Our starting design is a 69-residue helical minibinder, and its target is a cyclophilin-like domain-containing protein from Aerococcus. Every structure here is predicted, and every change in binding is a computational model's judgment, with nothing measured.

Target: MFDVLLETADRTYEAVFYENELTEILVDAMPFTIDLRDFMGQEKVGSIPIKLPSLKAQQVGTVEKGHLYLWANTDLVLFYKTFDTTYSYVNIGYFKNAKEVDALVSATEITVILRKNFNLNR

Starting design: MTEKEKKEILEFLKRRFEHFAEEKGIDIELALFFAEIAYDKIIKDPDYKEKYNSLESKVLQELLKLKEQ

Modelled complex:
Amino acid sequence: MFDVLLETADRTYEAVFYENELTEILVDAMPFTIDLRDFMGQEKVGSIPIKLPSLKAQQVGTVEKGHLYLWANTDLVLFYKTFDTTYSYVNIGYFKNAKEVDALVSATEITVILRKNFNLNR
Amino acid sequence: MTEKEKKEILEFLKRRFEHFAEEKGIDIELALFFAEIAYDKIIKDPDYKEKYNSLESKVLQELLKLKEQ
């Protein structure tokens, strides 16, 4: 597992990325910035500024609050709600404290810097 | 619902349905037609924020059934 930081203008959040081919590339490219935009109060979505190899997305059945996903090999997606979905995703990680994502719900847009957490780098 | 909000919903649906069609080997024009159907259902429903996911999913399932016939 990789320990990562998501920095916003207001505070920094701790997250974990699962180890796979995709997340290795993302971590190696850190730090990088993503502009996330709210959709319908259920998720924030933004384009990852790094070209990624195509990994096979899977029908997850249910997306989970506080988890981070990749959609269409391009978009980072953060969900505020747990719900069933027909779409395929790659589950890339989660916030260490899922309740902290509630602080992000009301913002229409946020700029997030993704960084390695050098504390453990695991 | 403002016209800006409607435009954002339609663009989101088109992008999502197009990618779904690419993944499933479905004709893109058919998928975009179904995105318009989902859009119409969503903007006409006064509870669209609560029902968005179920309305979208129902339309995607119908699109998938056409592919599998």

The binder sits on its first and third helices. From helix 1, Phe12 rests on the target's Phe39, while Arg15, Arg16 and His19 gather around the target's Trp71. From helix 3, Tyr48 and Tyr52 cover the target's Met40, and Asn53, Glu56, Ser57 and Leu60 face the target loop running from Phe83 to Tyr87. We compare each variant with the baseline, the best design so far.

## Positions 20 and 23

We begin with F20Y and E23M. The binder's Phe20 packs on the target's Thr86 and Tyr87, while Glu23 only grazes Ala57 and Ser88. The calculation strongly disfavors the pair. No reliable pose emerges, so we cannot say which replacement is responsible.

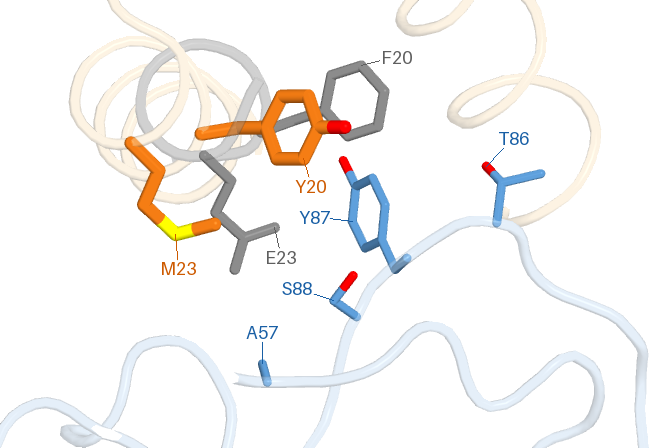
F20Y and E23M near target Ala57, Thr86, Tyr87 and Ser88, with old side chains gray, new ones orange and target residues blue. Throughout, dashed lines are the polar contacts of just the one model drawn; the text goes by what most predictions agree on, which may be fewer bonds.

## Positions 17 and 53

Next come F17N and N53W. Phe17 brushes the target's Tyr87; Asn53 hydrogen-bonds to its Gln42 and lies against Phe83. Predicted affinity is lower, and the placement is uncertain. Tryptophan may be too bulky here, or losing Phe17 may loosen the binder's fold.

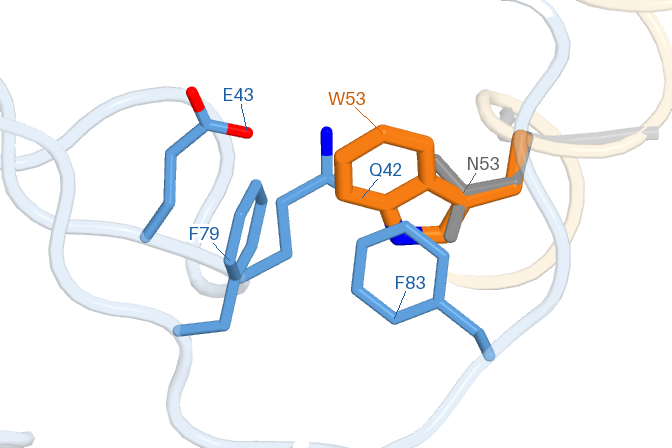
N53W with target Gln42, Glu43, Phe79 and Phe83.

## Positions 16 and 49

This variant combines R16L and K49I. Arg16 forms a salt bridge with the target's Glu43, hydrogen-bonds to Tyr89 and packs on Trp71 and Tyr87. Lys49 just reaches the target's Met40. The result is a much poorer predicted binder, without a dependable pose. Leucine lacks arginine's reach and charge, a plausible cause.

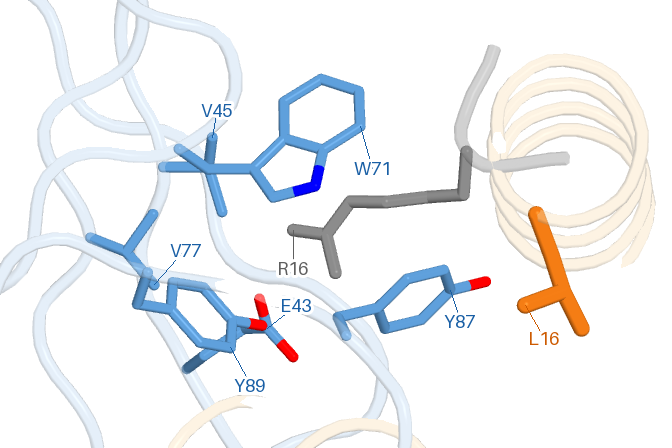
R16L, laid onto the baseline pose, with target Glu43, Trp71, Tyr87 and Tyr89.

## Positions 24 and 57

Now take K24N and S57N. Lys24 hardly meets the target's Gln59, and Ser57 hydrogen-bonds to its Thr86. The modelled interaction gets stronger, and both replacements enter the baseline.

Asn24 makes no lasting target contact. Asn57 keeps the bond to Thr86, packs on Thr85 and adds hydrogen bonds to the backbone of Asp84 and Thr86. An amide both donates and accepts hydrogen bonds, which suits an exposed loop backbone and probably explains the gain.

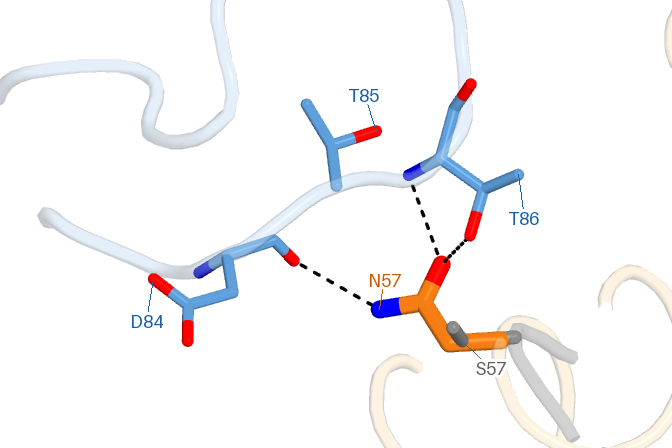
S57N with target Asp84, Thr85 and Thr86.

## Positions 12 and 15

Here the replacements are F12A and R15K. Phe12 covers the target's Phe39 and Val45. Arg15 lies on Trp71, hydrogen-bonds to Thr74 and forms a salt bridge with Asp75. This variant is a poorer predicted binder.

Ala12 still touches Phe39 but misses Val45, and Lys15 retains Trp71 and Asp75 but loses Thr74. The binder's Ile9 also leaves Phe39. Thinner coverage of these target strands is the likely cost.

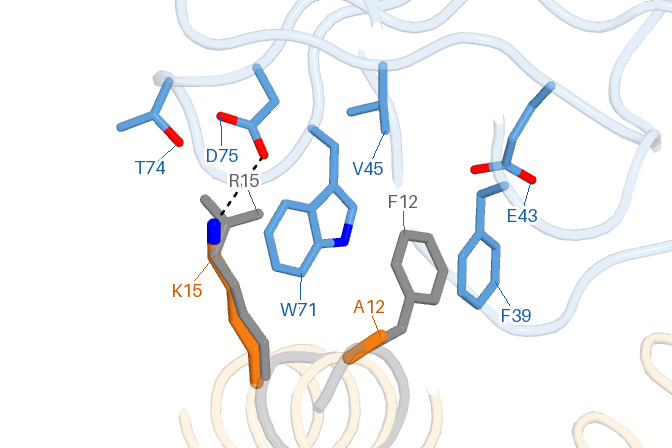
R15K and F12A with target Phe39, Val45, Trp71, Thr74 and Asp75.

## Positions 16 and 52

Consider R16I with Y52M. In this baseline, Arg16 packs on the target's Trp71 and Tyr87, and Tyr52 on its Phe39 and Met40. Predicted affinity is far lower, with no trustworthy pose. Both replacements remove a flat group that fits against aromatic rings, and either could matter.

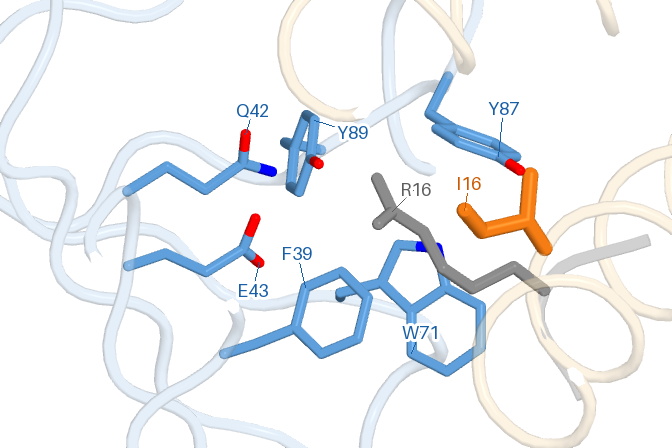
R16I, laid onto the baseline pose, with target Phe39, Glu43, Trp71 and Tyr87.

## Positions 12, 56 and 57

F12K, E56F and N57Y arrive together. Phe12 sits on the target's Phe39 and Val45, Glu56 packs on and hydrogen-bonds to Tyr87, and Asn57 holds the loop from Asp84 to Thr86. The modelled interaction gets much weaker, and no convincing arrangement appears. Charge on a hydrophobic patch and large rings at hydrogen-bonding sites are both suspects.

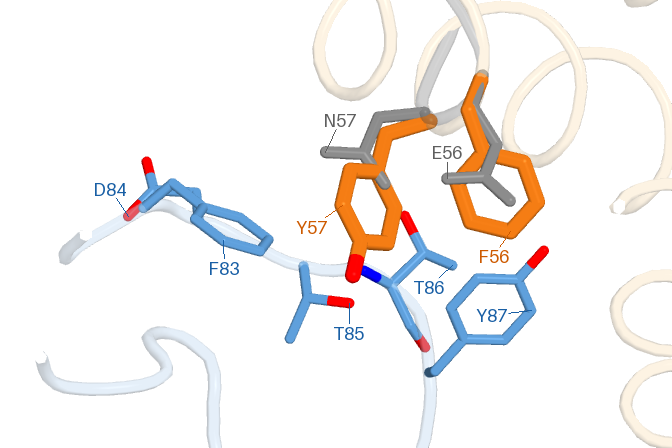
N57Y and E56F, laid onto the baseline pose, with target residues Phe83 through Tyr87.

## Positions 15, 16 and 49

The next variant carries R15S, R16L and K49Q. Both arginines flank the target's Trp71, Arg15 also reaches Thr74 and Asp75, and Lys49 now packs on Met40. The combination is heavily disfavored by the calculation, and its pose is unresolved. Shortening both arginines may leave Trp71 poorly covered.

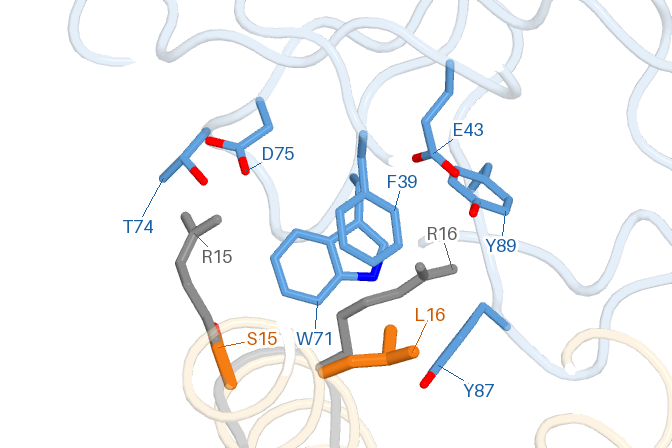
R16L and R15S, laid onto the baseline pose, with target Glu43, Trp71, Asp75 and Tyr87.

## Positions 53, 56 and 60

Along helix 3, we have N53L, E56I and L60M. Asn53 and Glu56 hydrogen-bond to the target's Gln42 and Tyr87 respectively, and Leu60 rests on Thr86 and Tyr87. We get a far poorer predicted binder that the model cannot place reliably. Neither new side chain at 53 or 56 can hydrogen-bond, which may be the trouble.

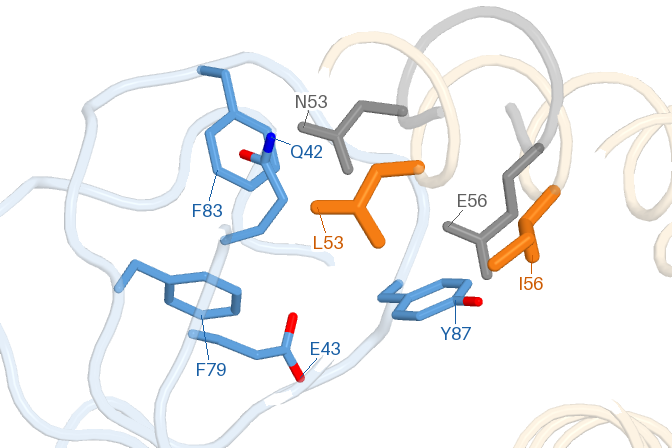
N53L and E56I with target Gln42, Phe83 and Tyr87.

## Positions 23 and 56

E23N comes with E56P. Glu23 skims the target's Ala57 and Ser88, while Glu56 bonds to Tyr87. Predicted affinity falls sharply, and the pose is uncertain. Proline is the likelier cause, since it gives up that bond and tends to break helices.

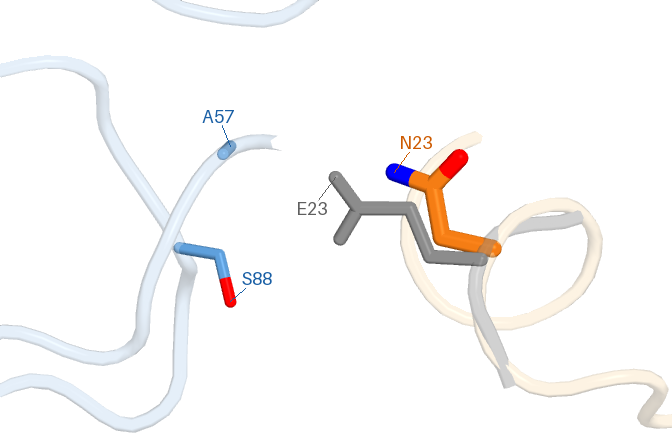
E23N, laid onto the baseline pose, with target Ala57 and Ser88.

## Positions 31, 52 and 56

Now we try A31V, Y52F and E56A. Ala31, in helix 2, has no steady target contact; Tyr52 covers the target's Phe39 and Met40, and Glu56 engages Tyr87. The calculation strongly disfavors this variant and finds no secure pose. Every variant replacing Glu56 has fared badly, which suggests it matters, though it never changes alone.

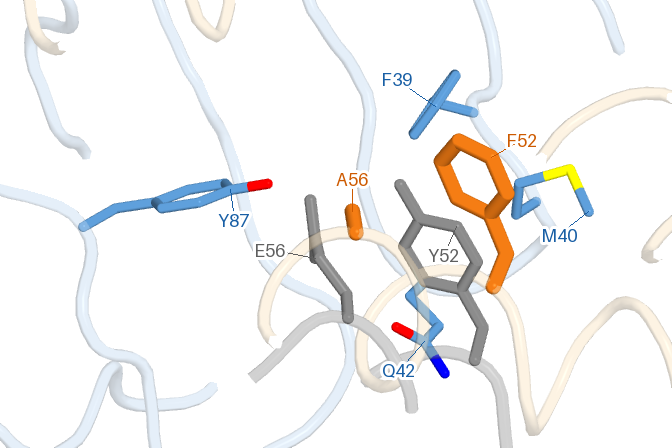
Y52F and E56A with target Phe39, Met40, Gln42 and Tyr87.

## Positions 20 and 57

Here F20Y is paired with N57S. Phe20 packs on the target's Thr86 and Tyr87, and Asn57 bonds to the neighboring loop backbone. The modelled interaction gets weaker.

Tyr20 gains hydrogen bonds to Trp71 and the Ser88 backbone, but leaves Thr86. Ser57 scarcely reaches Thr86, and the binder's Leu60 and Gln61 lose it too. The looser hold on this loop seems to outweigh the new bonds.

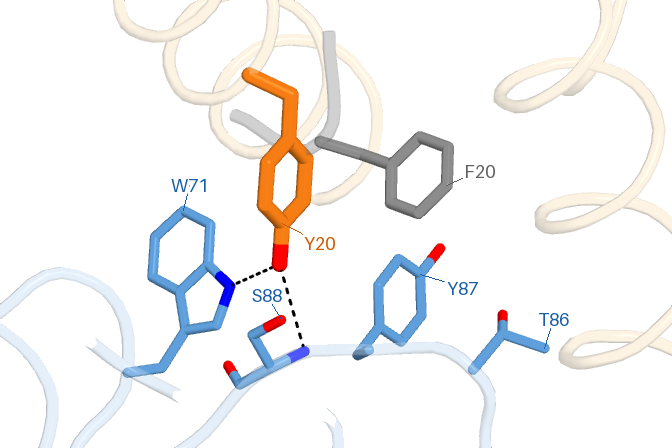
F20Y with target Trp71, Thr86, Tyr87 and Ser88.

## Positions 15 and 64

Take R15E and L64I. Arg15 contacts the target's Trp71, Thr74 and Asp75, whereas Leu64 only brushes Thr86. Predicted affinity is much lower, with no credible pose. Glutamate would put a negative charge beside Asp75, so repulsion is a reasonable guess.

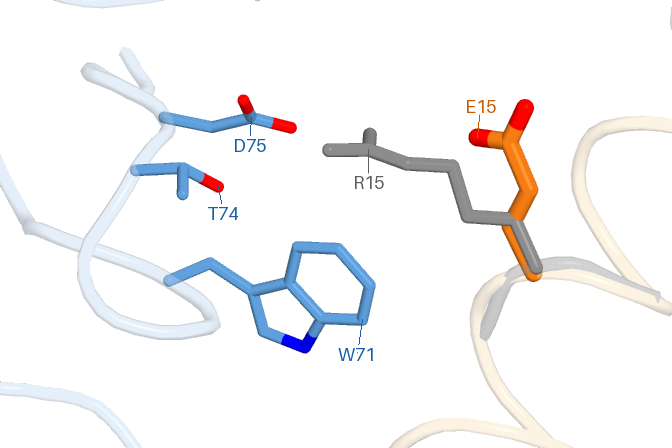
R15E, laid onto the baseline pose, with target Trp71, Thr74 and Asp75.

## Positions 12, 15 and 52

This variant has F12M, R15Y and Y52F. Phe12 lies on the target's Phe39 and Val45, Arg15 spans Trp71, Thr74 and Asp75, and Tyr52 covers Phe39 and Met40. It is a better predicted binder, and all three replacements carry forward.

Met12 keeps Phe39, and Phe52 keeps both its partners. Tyr15 packs on Trp71 and Asp75 and hydrogen-bonds to the latter, so a salt bridge appears dispensable here. A ring with a polar tip may suit this mixed site, though we cannot divide the credit.

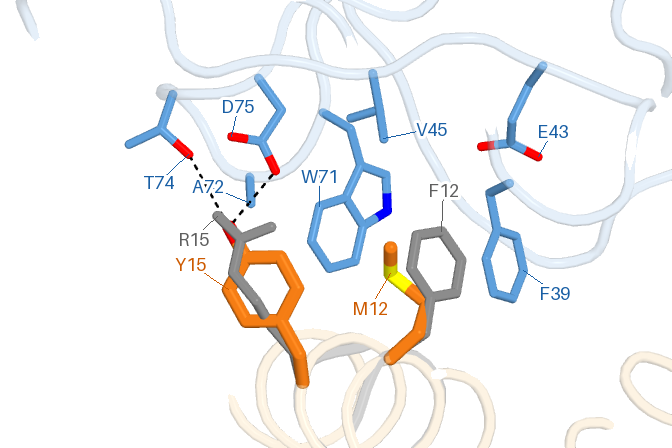
R15Y and F12M with target Phe39, Val45, Trp71 and Asp75.

## Positions 18 and 59

We turn to E18K and V59L. Neither Glu18 nor Val59 has a steady contact with the target. The calculation strongly favors the variant, which becomes the baseline.

The new side chains make no steady contact either. Elsewhere, the binder's Ile42 and Lys49 settle onto the target's Met40, and Asn53 trades Gln42 for the Asp84 backbone. Direct contacts do not explain the gain; a shift in helix packing or overall charge might.

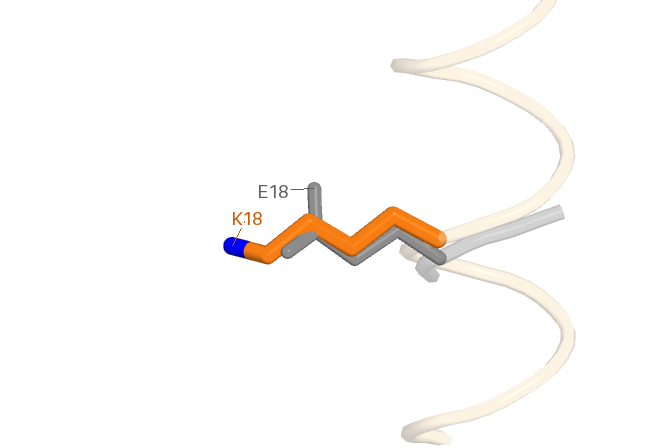
E18K, with no target residue close enough to be drawn.

## Positions 12, 49 and 57

Consider M12Y, K49A and N57D. Met12 packs on the target's Phe39, Lys49 on Met40, and Asn57 bonds to the backbone of Asp84 and Thr86. The modelled interaction gets much weaker.

Tyr12 adds contact with Val45 and a hydrogen bond to Glu43. However, Ala49 barely reaches Met40, and the binder's Tyr48 loses it. Asp57 still holds Thr85 and Thr86, but both it and Asn53 lose the Asp84 backbone. Aspartate cannot donate to a backbone carbonyl, and that, along with uncovering Met40, may account for the drop.

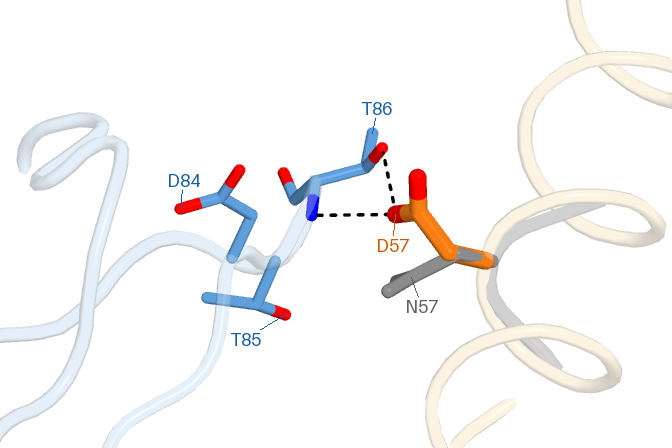
N57D with target Asp84, Thr85 and Thr86.

## What this target wants

The best design carries F12M, R15Y, E18K, K24N, Y52F, S57N and V59L. Its interface is confidently modelled, and its predicted affinity is far higher than the starting design's.

Final design: MTEKEKKEILEMLKYRFKHFAEENGIDIELALFFAEIAYDKIIKDPDYKEKFNSLENKLLQELLKLKEQ

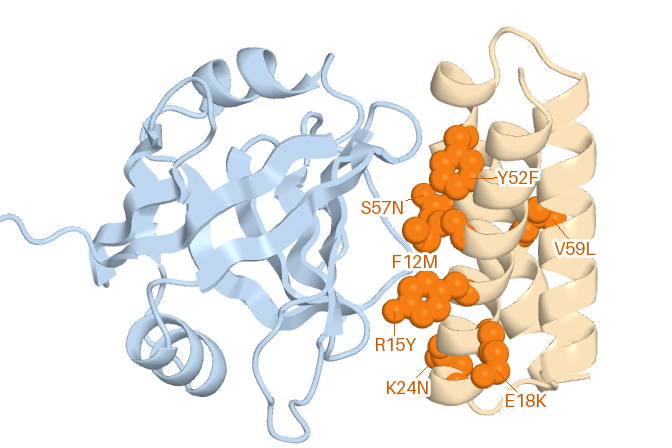
The final complex, with the target pale blue, the binder pale orange and side chains that differ from the start as orange spheres.

Because replacements always come in groups, individual preferences remain inferences. The predictions favor nonpolar cover for the target's Phe39 and Met40, from the binder's Ile9, Met12, Ile42, Tyr48, Phe52 and the long chain of Lys49. Around the target's Trp71, they favor Tyr15 bonding to Asp75, Arg16 pairing with Glu43, and His19 packing alongside.

At the target loop from Phe83 to Tyr87, they favor Asn53 and Asn57 for backbone hydrogen bonds, Glu56 for Tyr87, and Phe20 and Leu60 for packing. Lys18 and Leu59 are favored together from outside the interface.

The predictions argue against alanine or lysine at binder position 12, negative charge at 15 or 57, short hydrophobic residues at 16, and giving up the polar side chains at 53 and 56.